Side-chain changes in a minibinder against an Acidobacteriota carrier domain-containing protein

Target sequence: MLDWTMGLDLVEIVMRTEEEFDIEISDPEAEAIKTPGELINFVKTRPEVVRQELKEEEIRNRIWSILEDELGIKREEWTDNSRFIEDMNAG

Starting binder sequence: MKVKVMIIIGEKGRIRIFVERNGVPLPSIRLKSEKRFDLKDFRRVLEEVADIVFEELKKKLGFSKKEVEKLRKYALTEFMFSKHSLIIILTYIN

Predicted complex (target, then binder):
């Protein structure tokens, strides 16, 4: 019904990330992002984000906050290499 | 025709539109509105975004004016909330 390649949780994570950093994440880019580490690396390399001169730790913390909020799980329950769908119950 | 349209509206005006037509998912549509939405006033939000959504269906996904008029007039409309988004689902079968 909703997403033939991506669940509602992932769509909302992507949208919140775009809003948080004022960036755009295309559908092919979003589909390629499977883990928190990949999302962090994508965001930190965006020209829009680089120009803000945010420290990587701040970028990471904001993304982790989005993930905890959207997925309803605690930070200690996953790592940057955990897969959203398989390991973090994103659906 | 069987059409499902899911519209996801963020608090800061980002909009995503996902469409299935006759069981086939179509490319999604991204929009950014300059308007700020009170997502709890969900019927008003639909009124404010409907023209934009239906115009994008015509421009990007090839819907005819007649098909859009059928969706506007006859689609079953459902509203759902997530933590930070309003989700509007339009379902038309005929």
């Amino acid at each position: 019904m909703l997403d033939w390649t991506m669940g509602l949780d992932l769509v909302e994570i992507v949208m919140r990330t775009e809003e948080e950093f004022d960036i755009e994440i295309s559908d092919p880019e979003a589909e390629a992002i499977k883990t928190p580490g990949e999302l962090i690396n994508f965001v930190k390399t965006r020209p829009e984000v680089v120009r803000q001169e945010l420290k990587e730790e701040e970028i990471r913390n904001r993304i982790w906050s989005i993930l905890e909020d959207e997925l309803g799980i605690k930070r200690e329950e996953w790592t940057d290499n955990s897969r959203f769908i398989e390991d973090m119950n994103a659906g | 025709m069987k059409v499902k349209v899911m519209i996801i509206i963020g608090e800061k005006g980002r909009i995503r539109i996902f469409v299935e037509r006759n069981g086939v998912p179509l490319p999604s549509i991204r929009l950014k509105s300059e308007k700020r939405f009170d997502l709890k006033d969900f019927r008003r939000v639909l009124e404010e975004v409907a023209d934009i959504v239906f115009e994008e269906l015509k421009k990007k996904l090839g819907f005819s004016k007649k098909e859009v008029e059928k969706l506007r007039k006859y689609a079953l409309t459902e509203f759902m909330f997530s933590k930070h988004s309003l989700i509007i689902i339009l379902t038309y079968i005929n």

The site on this carrier domain-containing protein centred on a helix bearing the hydrophobic Leu8, Val11 and Met15 and the acidic Glu12, Glu18 and Glu19. Trp4, Asp22, Glu24, Asp27 and Asp69 of the target lay around it, and the 94-residue binder faced it with several strands and loops. All structures and binding outcomes here were computed by prediction, and none was measured in the lab. Each mutant was made from, and compared with, the best design so far, called the template.

1. I8V shortened a side chain in the binder's first strand, where Ile8 rested against the target's Leu8, Val11 and Met15. The mutant ranked about level with the template, which stayed in place. Valine retained only the Met15 contact, so the reach of isoleucine's extra carbon seemed dispensable.

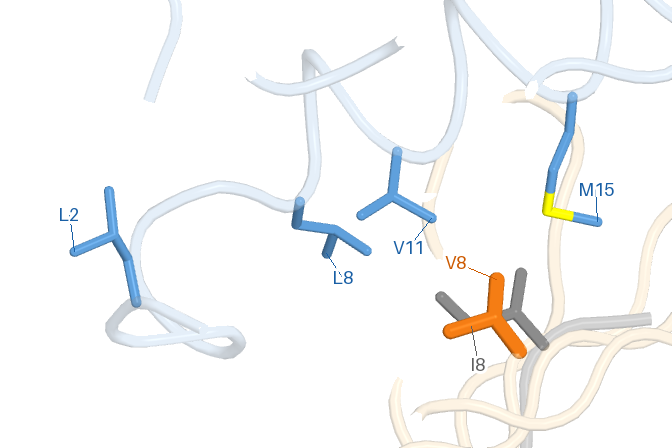
I8V near the target's Leu8, Val11 and Met15, with the old side chain in gray, the new one in orange and target residues in blue. Here and below, any dashes link polar atoms that lie close in one sampled model; the discussion ignores those that don't recur across predictions.

2. G10L added a side chain to the same strand, where Gly10 only grazed the target's Met15 and Glu19. This mutant scored above the template and replaced it. Leucine lay against the target's Met15, Arg16 and Glu19, and binder Ser85 gained a hydrogen bond to Glu12. Leucine probably filled an empty space, covering the methionine and the nonpolar stems of its charged neighbours.

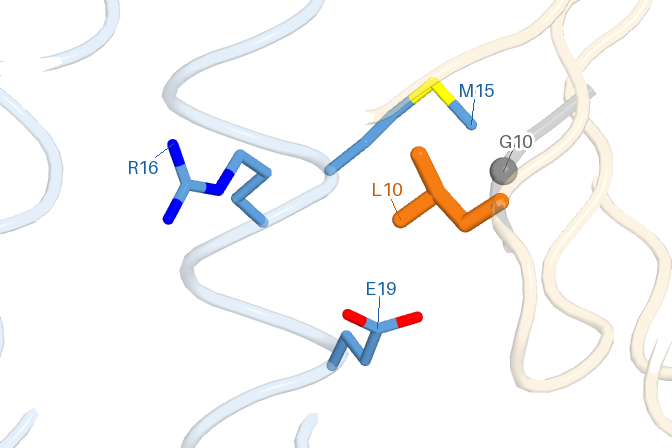
G10L with the target's Met15, Arg16 and Glu19.

3. I8V+P25K paired the valine with a loop change. Binder Ile8 now touched the target's Val11 and Met15, while Pro25 brushed Met1, Asp3 and Trp4. The pair ranked better and became the template. Valine kept both contacts, and lysine leaned on the target's Trp4 and hydrogen-bonded to the backbone of Asp3. Since I8V had been neutral on the earlier template, the longer, positively charged lysine was the likelier source of the gain.

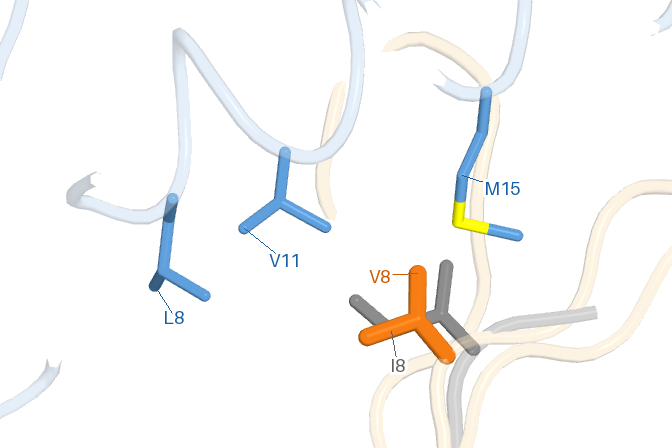
The I8V change with the target's Leu8, Val11 and Met15.

4. V8M+S85K lengthened two binder side chains: Val8, against the target's Val11 and Met15, and Ser85 in the fifth strand, hydrogen-bonded to Glu12. The mutant scored far below the template. Methionine additionally reached Glu12, and lysine formed salt bridges with the target's Glu12 and Glu70, but binder Ser82 lost its bond to Glu12. Crowding around that glutamate may have outweighed the new charge pairs, though neither change could be blamed separately.

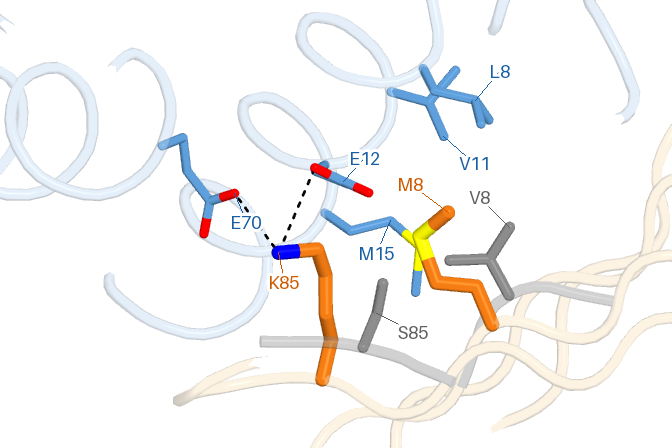
V8M+S85K with the target's Leu8, Val11, Glu12, Met15 and Glu70.

5. V19T introduced a hydroxyl into the second strand, where binder Val19 made only glancing contact with the target's Trp4. The ranking was essentially unchanged, and the template was kept. Threonine had no lasting contact with the target. A swap of similar size at so marginal a position presumably mattered little.

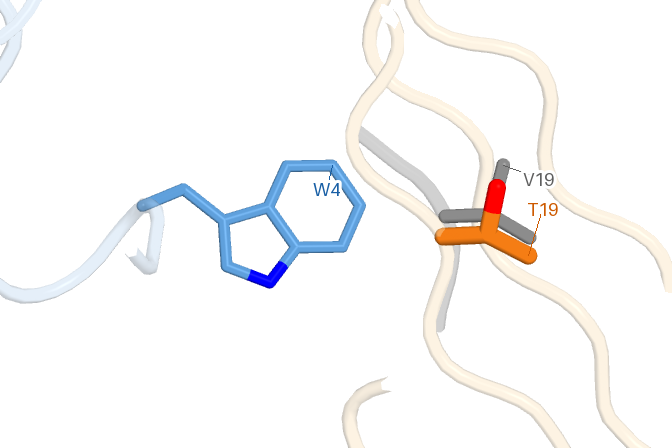
V19T with the target's Trp4.

6. E11K reversed the charge of binder Glu11, a loop residue with no regular target contact. The mutant ranked better and took over as the template. Lysine did not touch the target consistently either, although binder His84 regained a hydrogen bond to Asp69. Direct contacts at position 11 did not explain the gain; one possibility was a more favourable long-range interaction with the acidic target.

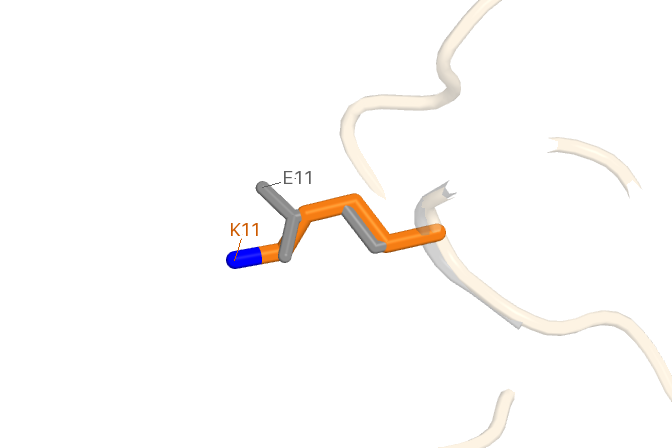
E11K, with no target residue close enough to be drawn.

7. M6L+L10K altered two residues of the first strand. Binder Met6 touched the target's Trp4 and Leu8, and Leu10 covered Met15, Arg16 and Glu19. This combination ranked far worse. Leu6 reached only Trp4, while Lys10 formed a salt bridge with Glu12 and stayed beside Met15 and Glu19. Lost hydrophobic contact, a charge next to the methionine, or both could have been responsible.

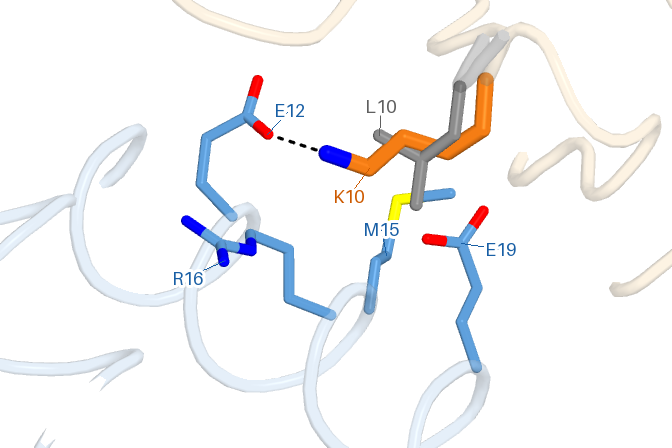
The L10K change with the target's Glu12, Met15, Arg16 and Glu19.

8. S33L put a larger, hydrophobic side chain in the third strand, where binder Ser33 had no persistent contact with the target. The result scored below the template. Leucine also stayed clear of the target, and binder Arg14 lost its hydrogen bond to the backbone of Ile23. The effect was presumably indirect, and the contacts gave no clear cause.

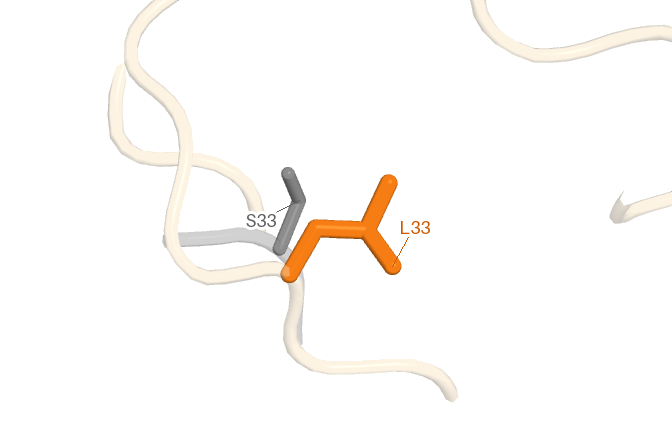
S33L, with no target residue near enough to be shown.

9. R16L removed a charge from the second strand. Binder Arg16 lay across the target's Met15, formed salt bridges with Glu18 and Asp27, and hydrogen-bonded to the backbone of Ile25. The mutant ranked worse. Leucine kept only the Met15 contact. Binder Arg30 turned from Glu24 to Glu18 and Asp27, but apparently could not replace an arginine that served hydrophobic and polar partners at once.

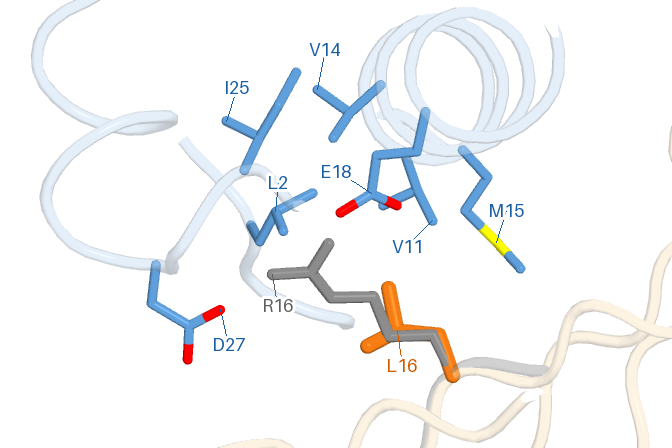
R16L with the target's Met15, Glu18, Ile25 and Asp27.

10. R14D reversed a charge on the same strand. Binder Arg14 ran along the target's Glu18 and Glu19, paired with Asp22 and donated a hydrogen bond to the backbone of Ile23. The score fell far below the template's. Aspartate lost the salt bridge and hydrogen bond and sat close to Glu19, so an attraction had probably given way to repulsion.

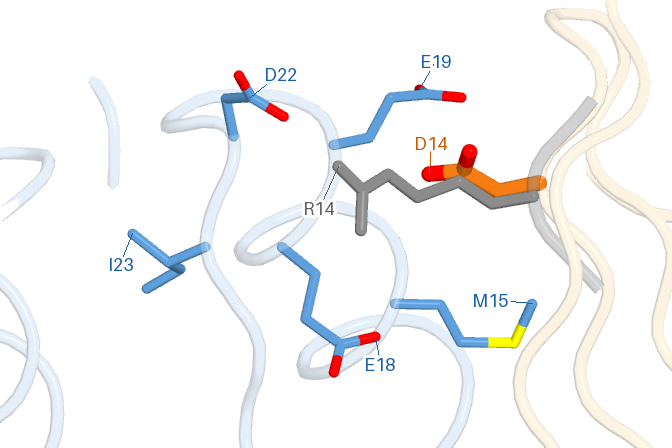
R14D with the target's Glu18, Glu19, Asp22 and Ile23.

11. V8I+F18L restored the binder's original isoleucine and removed an aromatic ring from the second strand. Val8 touched the target's Val11 and Met15, and Phe18 touched Trp4 and Val11. Together the changes ranked worse. Isoleucine added a contact with the target's Leu8, leucine kept only Trp4, and binder Arg14 and Arg16 lost their bonds to the target backbone. The pair may have shifted how the strands sat, but the separate effects were unresolved.

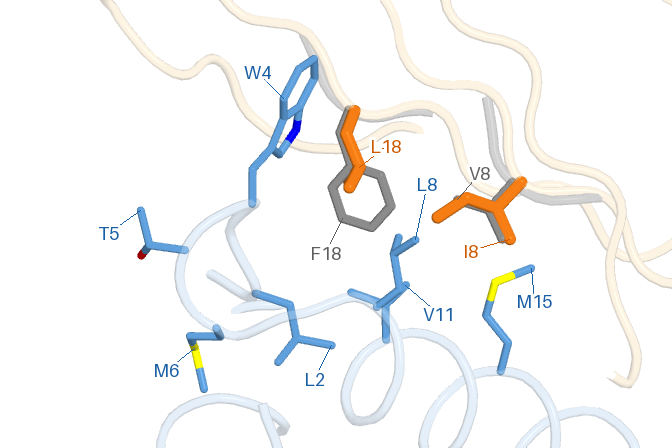
V8I+F18L with the target's Trp4, Leu8, Val11 and Met15.

12. H84R changed a binder loop residue, His84, that rested on the target's Arg16 and hydrogen-bonded to both it and Asp69. The mutant scored below the template. Arginine made a salt bridge with Asp69 but brought its positive charge close to the target's Arg16. Histidine, smaller and usually neutral, seemed better suited to a spot between opposite charges.

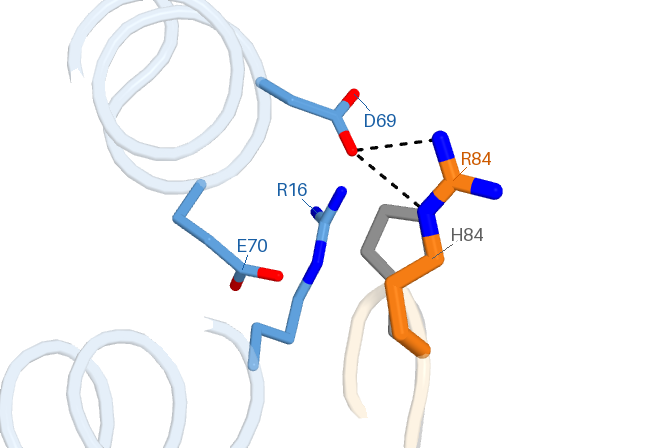
H84R with the target's Arg16, Asp69 and Glu70.

13. R16F placed an aromatic ring where binder Arg16 engaged the target's Met15, Glu18, Asp27 and the Ile25 backbone. It ranked far worse than the template. Phenylalanine nestled against the target's Val14, Met15 and Glu18 but could form none of the polar bonds. As with leucine, hydrophobic contact seemed a poor substitute for them, and a bulky ring against Glu18 may have added to the cost.

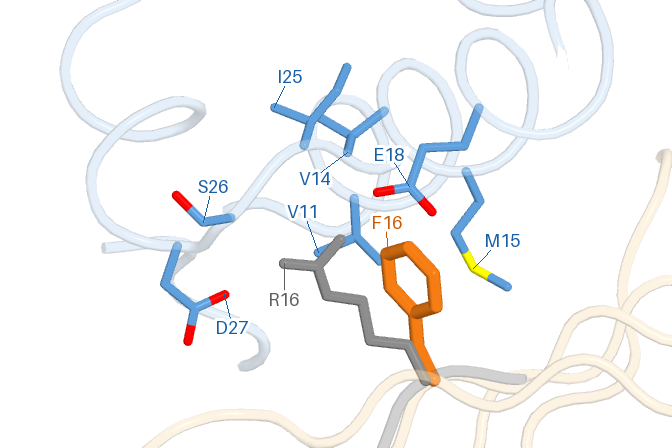
R16F with the target's Val14, Met15, Glu18, Ile25 and Asp27.

14. K25I+S28T changed two binder loop residues. Lys25 lay against the target's Asp3 and Trp4, and Ser28 held Asp27 through side-chain and backbone hydrogen bonds. The double mutant scored far below the template. Isoleucine lost touch with the target, and threonine kept the side-chain bond but not the backbone one. Two branched residues may have reshaped the loop, although their shares of the loss were unknown.

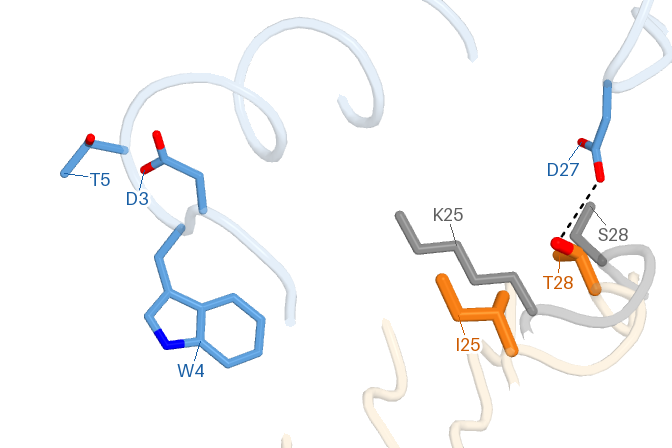
K25I+S28T with the target's Asp3, Trp4 and Asp27.

15. E20V+K32N replaced two charged binder residues: Glu20 in the second strand, which touched the target's Trp4, and Lys32 in the third, which formed a salt bridge with Asp22. The mutant ranked worse. Neither replacement held a contact with the target. Both were probably too short to reach the old partners, and either loss could have mattered.

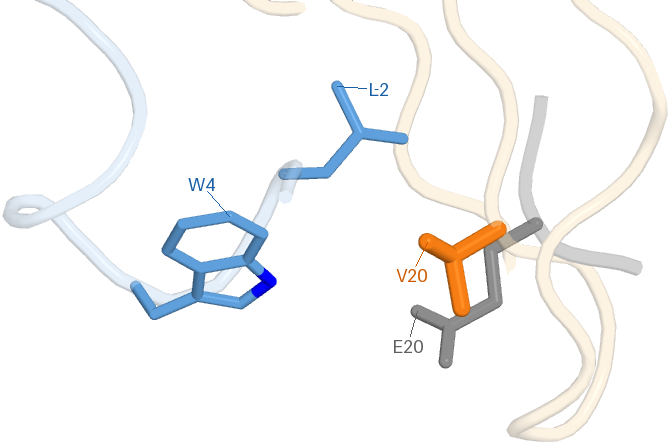
The E20V change with the target's Leu2 and Trp4.

16. S82Y+I87V enlarged a residue in the binder's fourth strand and trimmed one in the fifth. Ser82 hydrogen-bonded to the target's Glu12, and Ile87 touched Leu8. This pair scored above the template and succeeded it. Tyrosine spread over the target's Leu8, Asp9 and Glu12 and hydrogen-bonded to Asp9, while valine still met Leu8. The ring's broader coverage was a plausible reason, but the two changes were not tested apart.

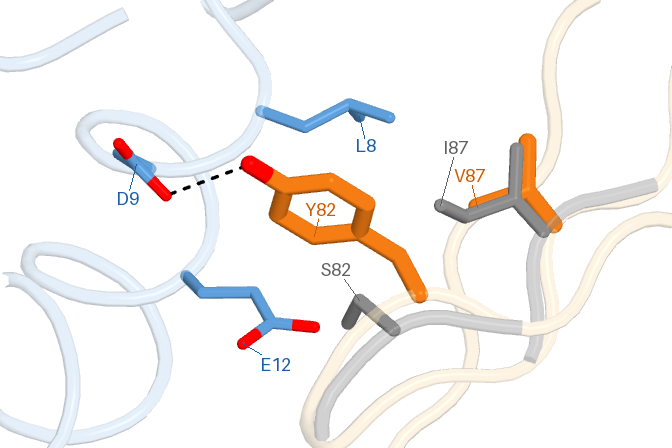
S82Y+I87V with the target's Leu8, Asp9 and Glu12.

17. L10Y put a tyrosine in the first strand, where binder Leu10 now touched the target's Met15 and Arg16. The mutant ranked far worse. The ring lay against the target's Arg16 and Glu19 and no longer met Met15, and binder Tyr82 and Ser85 lost their close fit against Glu12. Tyrosine was probably too large for the space that leucine filled.

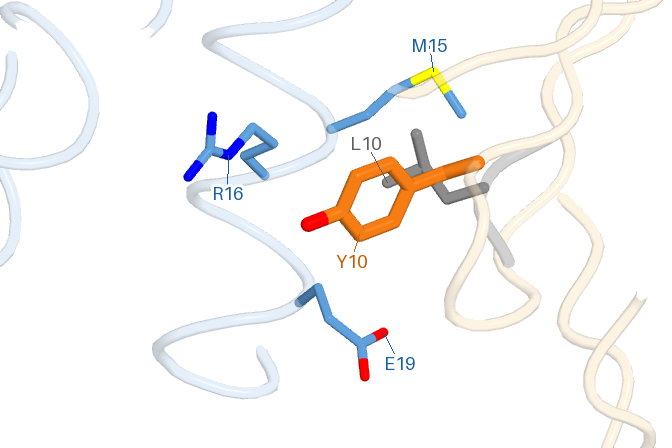
L10Y with the target's Met15, Arg16 and Glu19.

18. F18V shrank binder Phe18, which in this template touched the target's Val11. It scored about the same, and the template stood. Valine contacted the target's Trp4 instead. An aromatic ring therefore seemed unnecessary here, which cautioned against attributing the V8I+F18L result simply to its removal.

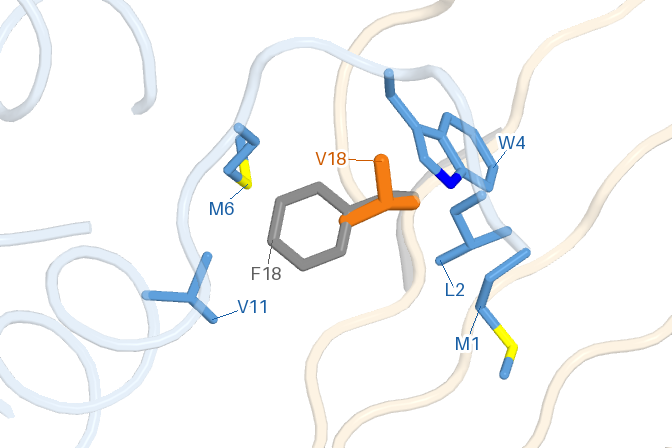
F18V with the target's Trp4 and Val11.

19. R30D reversed the charge of binder Arg30, a third-strand residue that lay against the target's Glu24 and formed a salt bridge with it. The mutant ranked on a par with the template and was not carried forward. Aspartate sat near the like charges of the target's Glu18 and Glu24, while binder Arg14 switched its salt bridge from Asp22 to Glu18. Arg30 had changed partners often between mutants, suggesting a mobile side chain that contributed little.

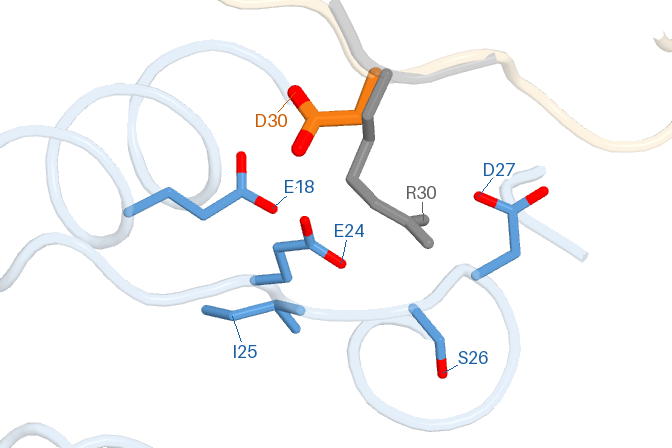
R30D with the target's Glu18, Glu24 and Asp27.

The best design overall came from mutant 16 and carried I8V+G10L+E11K+P25K+S82Y+I87V. It ranked far better than the starting binder, and its interface was predicted with confidence.

Final binder sequence: MKVKVMIVILKKGRIRIFVERNGVKLPSIRLKSEKRFDLKDFRRVLEEVADIVFEELKKKLGFSKKEVEKLRKYALTEFMFYKHSLVIILTYIN

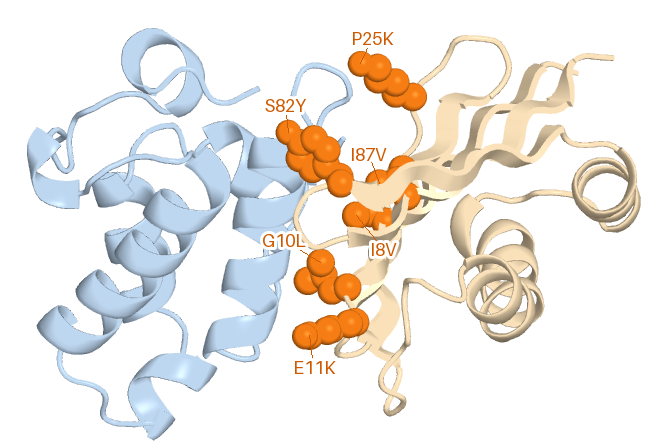
The final complex, with the target in pale blue, the binder in pale orange and side chains that differ from the start as orange spheres.

The predictions favoured a binder that covered the target's Leu8, Val11 and Met15 with modest hydrophobic side chains and met the surrounding acids with well-placed polar ones. Valine sufficed at binder positions 8 and 87, and position 10 did best with leucine. Arg14 and Arg16 of the binder carried the polar side of the interface, pairing with the target's Asp22, Glu18 and Asp27 and bonding to its backbone. His84 suited the spot between the target's Arg16 and Asp69, and Lys11 helped without direct contact. Evidence from paired changes also supported the binder's Tyr82 and Lys25 and, less firmly, keeping Met6, Glu20, Ser28, Lys32 and Ser85.

The predictions disfavoured an acid at binder position 14, hydrophobic residues at 16, tyrosine at 10, arginine at 84 and leucine at 33. Positions 18, 19 and 30 tolerated the single changes tried. A new salt bridge was no guarantee of better predicted binding, particularly where it came with crowding or a nearby like charge.